The starting design is a nanobody with no well-defined placement on its target, a BlaI/MecI/CopY family transcriptional regulator from Verrucomicrobiaceae. All structures and binding effects here are inferred by computation, not observed in experiments.

Target sequence: MARKKKPEPLSGLSRRETQIMEILFELGEATVGAVTERLPDELSPNGVRTMLMILEGKGRVTRRKEGREFFYKPSTDPAIAGQSALQQVLRVFFDGSLKQALQARFTGEGAAPDAAEIAELEALVREAKKQAKKGEQP

Starting nanobody: QVQLQESGGGLVQAGGSLRLSCAASAAVSSFESVGWYRQAPGKERAAAAAASKSGTAYAADSVKGRFTISRDNAKNTVYLQMNSLKPEDTAVYYCAARLSSPDSPLYWGQGTQVTVSS

Computed backbone of the complex, before any changes:
Amino acid sequence: MARKKKPEPLSGLSRRETQIMEILFELGEATVGAVTERLPDELSPNGVRTMLMILEGKGRVTRRKEGREFFYKPSTDPAIAGQSALQQVLRVFFDGSLKQALQARFTGEGAAPDAAEIAELEALVREAKKQAKKGEQP
Amino acid sequence: QVQLQESGGGLVQAGGSLRLSCAASAAVSSFESVGWYRQAPGKERAAAAAASKSGTAYAADSVKGRFTISRDNAKNTVYLQMNSLKPEDTAVYYCAARLSSPDSPLYWGQGTQVTVSS
């Protein structure tokens, strides 16, 4: 069964477009005013409206009207967008390897994961192992 | 209900210039935003440049300083002036616009081919 190709949620975007998408993912949905307030640069509300039109034309946002205001949200569910972003990071920097990414996380200069997080990761790996065994059975 | 029709595409040598036109069935003074998108063969549609009523609001890094949007209210037309053209600018160019009215969808033209030869 052929799967339809999904839009890549954050790839192919300029720096400004990415900033706006990140704000929308953080807020869930937002007005032009809310986006404008969170941008680190001096982009006017008219500029923000134009950028949102650009993102809409690229299929990255939708909008709805509620009363007198428009609310913009990402076209892609945050969980799906997060999965796609993770896959891109793995592909670009870690040779597609979750192991290499975890090695980088565990041995980097940042804080090491605590015992509770390690236990949660072990549970996830155990569950994934069970699902992998089911998928291998003829 | 707004129709947009692009024209002015064609073949041009690298380093040359073209001016694309987007004739509109609604007054261009009523456009809240207008943009030019482009799609090269085998690539996703990308935004090249866009403007609000107060002027240019976006230009892709690849076209910055080379592409300029303008409006001519008397001719009811939006323009894209493209200078210093490069082979990588080769694409189908689409005009898109949103009216100031609260319920305006995003309107699209049919596209015009621009080919830049080396």

Numbering runs sequentially along each chain, without an antibody scheme. Each candidate is built on the template, meaning the best design so far, and every substitution is in the binder.

## Candidate 1: Lys53→Asp

Carrying Lys53→Asp in CDR2, the binder is predicted to bind less well than the template. A long positive side chain becomes a short negative one, but neither design docks reliably, so no contact explains the loss. Lys53 stays.

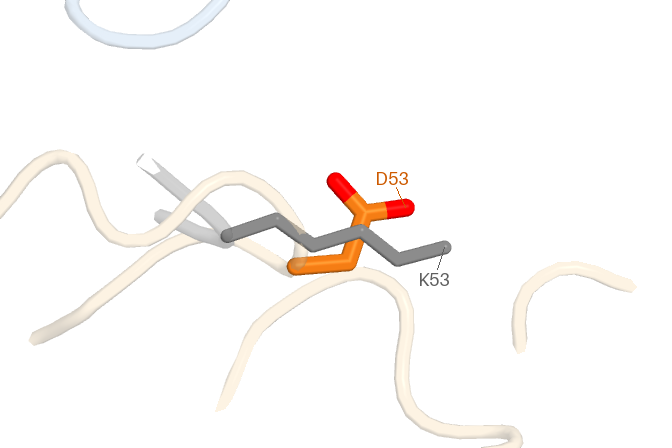
Lys53→Asp, with the old side chain gray and the new one orange; target residues, blue in these close-ups, are too distant to appear here. Each close-up shows one of several predicted models, with close polar atoms joined by dashes; the description keeps to bonds found in a majority of the models.

## Candidate 2: Ser52→Thr, Tyr58→Phe, Leu106→Phe

Engineered into the template together, Ser52→Thr, Tyr58→Phe and Leu106→Phe loosen predicted binding. CDR2 gains a methyl group and loses a hydroxyl, while CDR3 gains a ring. The placement remains uncertain, and the set is dropped without any one member taking the blame.

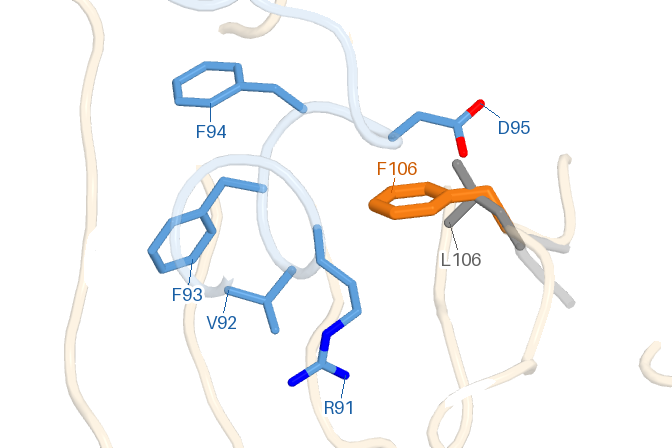
Leu106→Phe near target Arg91, Val92, Phe93, Phe94 and Asp95, with the old binder overlaid on the new pose.

## Candidate 3: Leu106→Phe

Per the model, Leu106→Phe alone probably impairs recognition of the target. This CDR3 position stays hydrophobic but becomes larger and flatter, which is not enough to settle the binder on a site. The template keeps leucine.

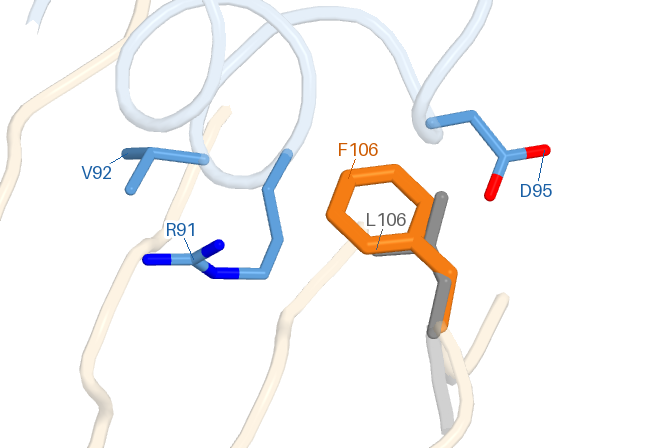
Leu106→Phe near target Arg91, Val92 and Asp95, with the old binder overlaid on the new pose.

## Candidate 4: Leu106→Gln

Predicted affinity for the Leu106→Gln variant goes down. Glutamine offers hydrogen bonds in place of a greasy surface, but no dependable partner for it emerges, and it is not kept.

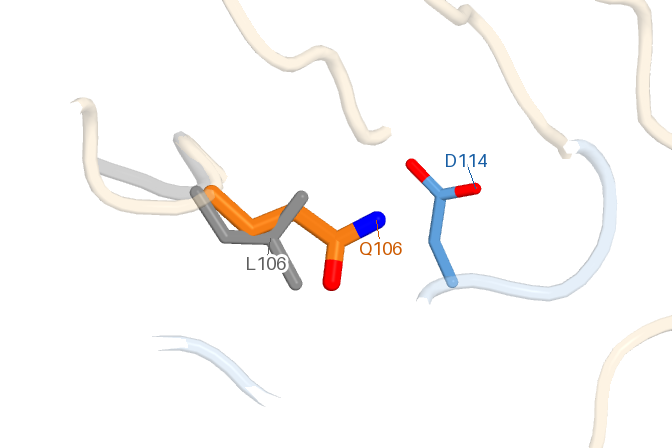
Leu106→Gln near target Asp114, with the old binder overlaid on the new pose.

## Candidate 5: Ser33→His

With Ser33→His, the binder is expected to bind more weakly than the template. A small CDR1 hydroxyl gives way to a polar ring, though the docking is too uncertain to say whether size or chemistry matters. Ser33 stays.

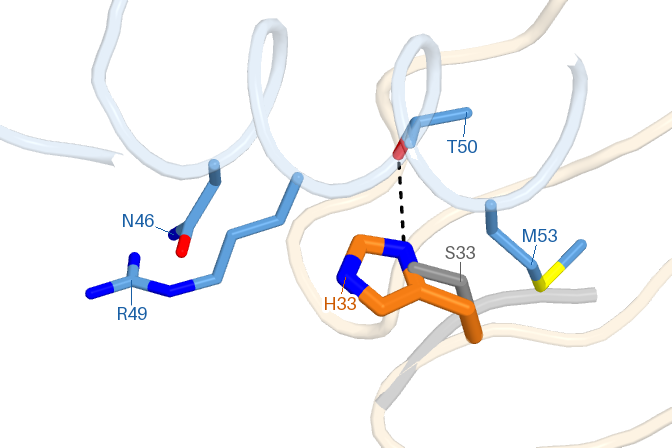
Ser33→His with target Asn46, Arg49, Thr50 and Met53.

## Candidate 6: Val34→Leu, Ala51→Thr, Ser104→Ile

Introducing Val34→Leu, Ala51→Thr and Ser104→Ile weakens modelled binding. Each CDR gains bulk, and the effects can be neither separated nor traced to an interface. All three are discarded.

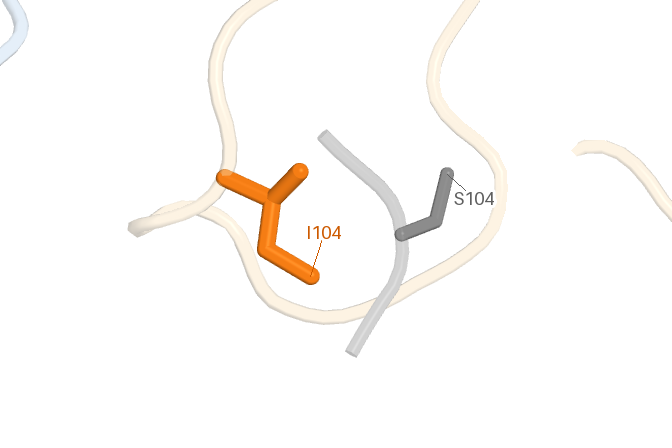
Ser104→Ile, with the old binder overlaid on the new pose and no target residue near enough to draw.

## Candidate 7: Leu106→Ser

The model suggests that Leu106→Ser probably harms recognition. A small polar residue here leaves the binder as unsettled as phenylalanine and glutamine do, so the template is unchanged.

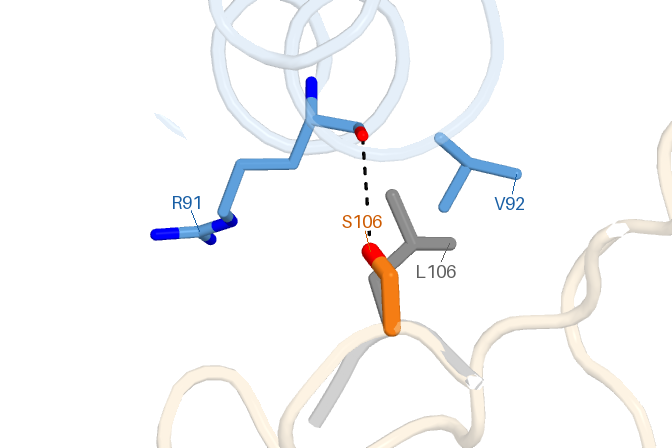
Leu106→Ser near target Arg91 and Val92, with the old binder overlaid on the new pose.

## Candidate 8: Ser104→Trp

Computed affinity for the Ser104→Trp variant falls. Tryptophan can anchor an interface when its ring finds a place to bury, but this CDR3 substitution yields no trustworthy binding geometry and is dropped.

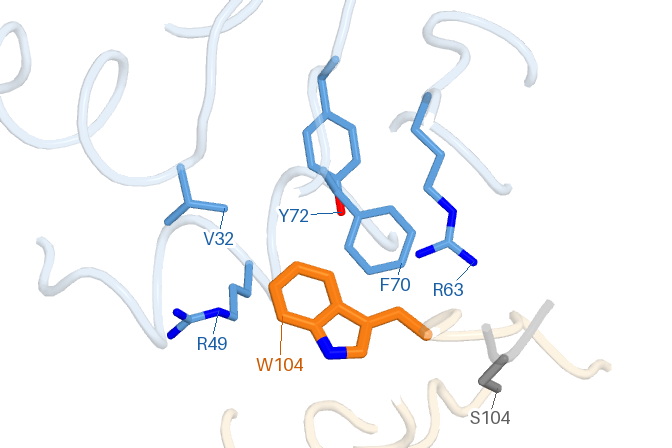
Ser104→Trp with target Val32, Arg49, Arg63, Phe70 and Tyr72.

## Candidate 9: Tyr58→Asn

Carrying Tyr58→Asn, the binder falls below the template in predicted binding. This CDR2 position stays polar but loses its ring. Lost packing surface is a possible reason, though there are no reliable contacts to confirm it. Tyr58 stays.

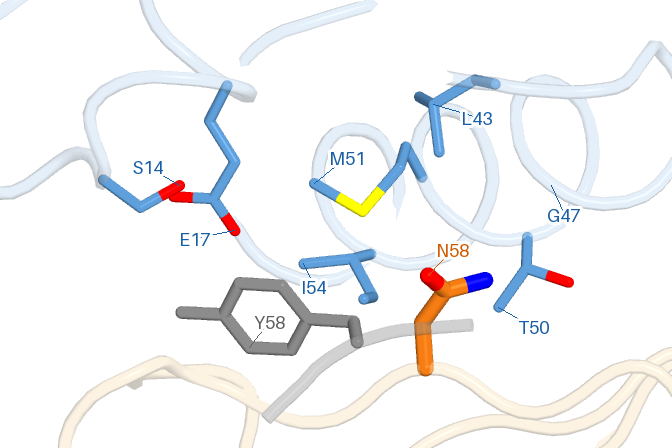
Tyr58→Asn with target Ser14, Glu17, Leu43, Gly47, Thr50, Met51 and Ile54.

## Candidate 10: Ser30→Asp, Ser33→Leu, Ala57→Pro

Built into the template, Ser30→Asp, Ser33→Leu and Ala57→Pro loosen computed binding. CDR1 gains a negative charge and a hydrophobic group, while proline restricts the CDR2 backbone. With the docking unresolved, the cause is unclear, and none is retained.

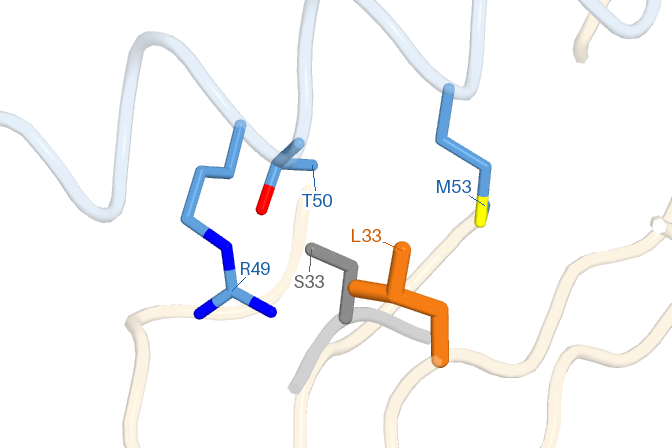
Ser33→Leu with target Arg49, Thr50 and Met53.

## Candidate 11: Ser33→Tyr

According to the model, Ser33→Tyr probably weakens recognition. Like histidine, tyrosine puts a polar ring into CDR1 without establishing a definite interface. It is set aside.

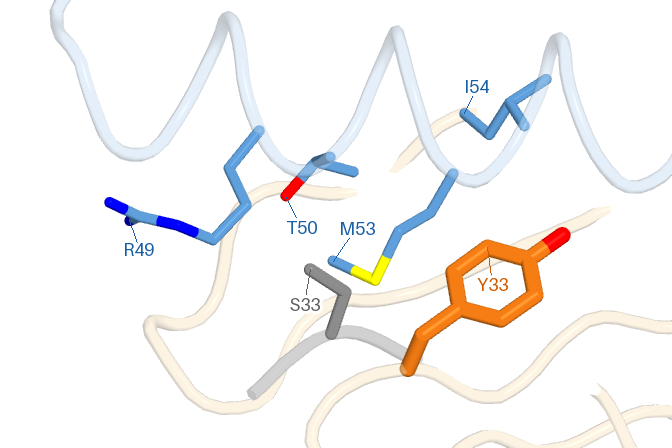
Ser33→Tyr with target Arg49, Thr50, Met53 and Ile54.

## Candidate 12: Ser33→Phe, Gly35→Lys, Ala51→Leu

Predicted affinity for the variant combining Ser33→Phe, Gly35→Lys and Ala51→Leu drops. Three small residues in CDR1 and CDR2 become large, so crowding is conceivable, but there is no settled complex in which to check. The starting design remains the template.

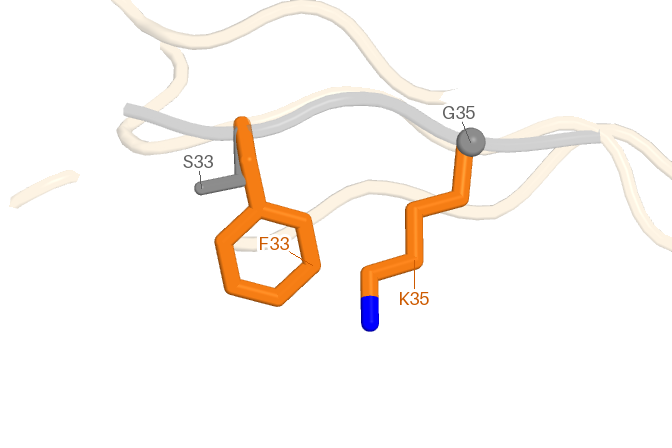
Ser33→Phe and Gly35→Lys, with the old binder overlaid on the new pose and no target residue near enough to draw.

## Candidate 13: Ser54→Asp

Carrying Ser54→Asp in CDR2, the binder is predicted to bind better than the template. It now takes up a defined position, with Asp54 just grazing target Ser44 and Asn46.

Such light contact hardly explains the gain. One inference is that a negative charge suits the start of this target helix, where backbone amides tend to be exposed and target Arg49 lies a turn further along. Asp54 joins the template.

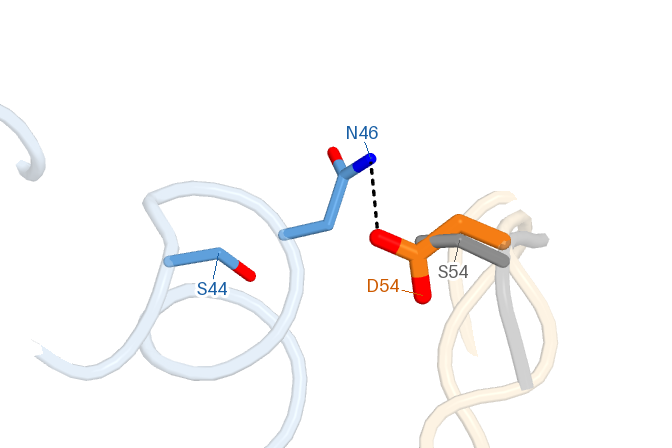
Ser54→Asp with target Ser44 and Asn46.

## Candidate 14: Tyr58→Phe

Engineered into the new template, Tyr58→Phe greatly tightens predicted binding. The tyrosine rests against target Leu43, Gly47, Thr50 and Met51, and phenylalanine keeps those neighbours while also reaching Leu13. Elsewhere, binder framework Tyr37 gains a hydrogen bond to the backbone of target Ile54, and binder Leu106 meets target Glu56.

The patch around the ring is largely nonpolar, so it plausibly prefers a side chain with no hydroxyl to strip of water. A need for hydrophobic surface would also fit the loss with asparagine. Candidate 2 included this same substitution, but with other changes and without Asp54. Phe58 is carried forward.

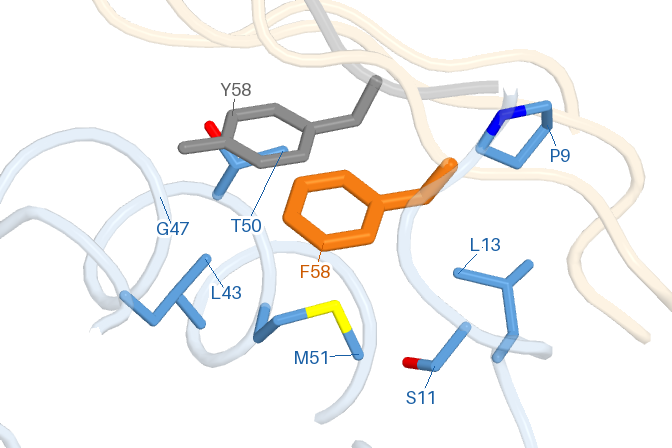
Tyr58→Phe with target Pro9, Ser11, Leu13, Leu43, Gly47, Thr50 and Met51.

## Candidate 15: Lys53→Asp

Per the model, Lys53→Asp probably impairs recognition severely on this template. Lys53 has no persistent target partner, whereas Asp53 hydrogen bonds to target Asn46, so the contacts do not explain the loss. Placing another carboxylate beside binder Asp54 may be costly when it has no positive partner. The template keeps lysine.

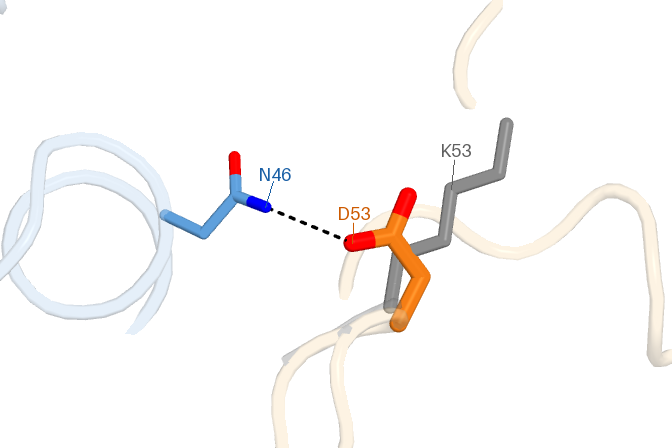
Lys53→Asp near target Asn46, with the old binder overlaid on the new pose.

## Candidate 16: Ser33→Phe

Predicted affinity for the Ser33→Phe variant goes down sharply. Ser33 hydrogen bonds to both the backbone and side chain of target Thr50, and nestles against that residue and Met53. With phenylalanine, the binder no longer docks convincingly. The ring cannot make those bonds and probably does not fit this arrangement, so Ser33 stays.

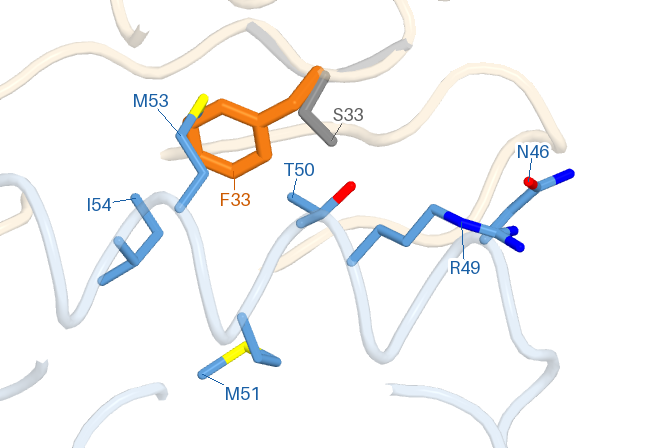
Ser33→Phe overlaid on the earlier design's pose, with target Asn46, Arg49, Thr50, Met51, Met53 and Ile54.

## Candidate 17: Ser33→Phe, Lys53→Asp, Leu106→Phe

Carrying Ser33→Phe, Lys53→Asp and Leu106→Phe, the binder improves on the template in predicted binding. It also shifts on the target. Phe33 gives up serine's hydrogen bonds to target Thr50 and lies against Met53 and Ile54. Asp53 forms a salt bridge with target Arg49, where lysine had no lasting contact. Phe106 covers target Glu56 and Gly57, whereas leucine touched Met53 and Glu56.

Other contacts rearrange too. Binder Glu32 trades packing against target Arg49 for Met53 and gains a salt bridge to Arg63. Binder Ser52 leaves target Asn46 and hydrogen bonds to Thr50, while binder Tyr37 loses a hydrogen bond to the backbone of target Met53.

Each substitution lowers predicted binding when tried alone, Leu106→Phe on the starting design and the other two on this template. The shift plausibly makes room for Phe33 and gives Asp53 a countercharge, but no single change can take the credit. All three are kept.

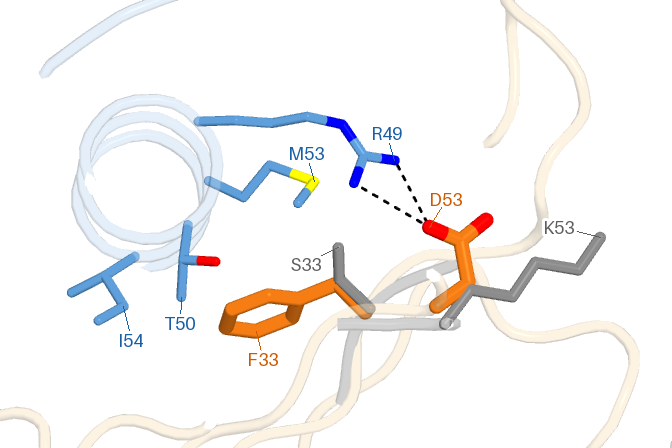
Ser33→Phe and Lys53→Asp with target Arg49, Thr50, Met53 and Ile54, the old binder overlaid on the new pose.

## The resulting design

Candidate 17 is the best overall, combining Ser33→Phe, Lys53→Asp, Ser54→Asp, Tyr58→Phe and Leu106→Phe. Its predicted binding is far better than the starting design's, and its interface is modelled with moderate confidence.

Final sequence: QVQLQESGGGLVQAGGSLRLSCAASAAVSSFEFVGWYRQAPGKERAAAAAASDDGTAFAADSVKGRFTISRDNAKNTVYLQMNSLKPEDTAVYYCAARLSSPDSPFYWGQGTQVTVSS

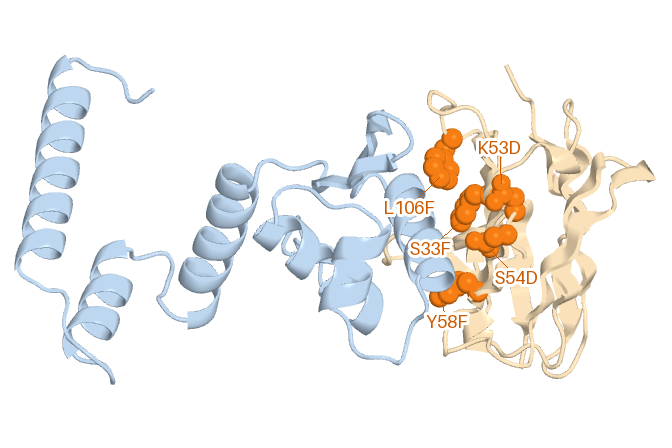
The whole final complex, with the target pale blue, the binder pale orange and side chains that differ from the start as orange spheres.

The predictions favor a binder that covers the target helix around Met51, Met53, Ile54 and Gly57 with nonpolar surface. Binder Phe58, now against target Met51 and Ile54, has the clearest individual support, and the position seems to want a ring without a hydroxyl. Binder Phe33, Phe106, Tyr37 and Trp108 extend the aromatic cover, while the small Ala47 and Ala50 sit against target Ile54. Hydroxyls fit where they have partners, as with binder Ser52 on target Thr50 and binder Tyr37 on the Ile54 backbone.

Around that core, the predictions favor mostly acidic side chains. Binder Glu32, Asp53 and Asp54 pair with target Arg49, Glu32 also reaches target Arg63, and framework Glu44 meets target Arg60. Binder Arg98 complements target Glu56, though it lies close to the like charge of target Arg63.

They argue against asparagine at binder position 58, polar replacements at 106 and bulk at 104, although these were tried only on the undocked starting design. Above all, they disfavor adding a large residue at 33 or an aspartate at 53 alone: Phe33 and Asp53 are favored only together, alongside Phe106, in the shifted pose.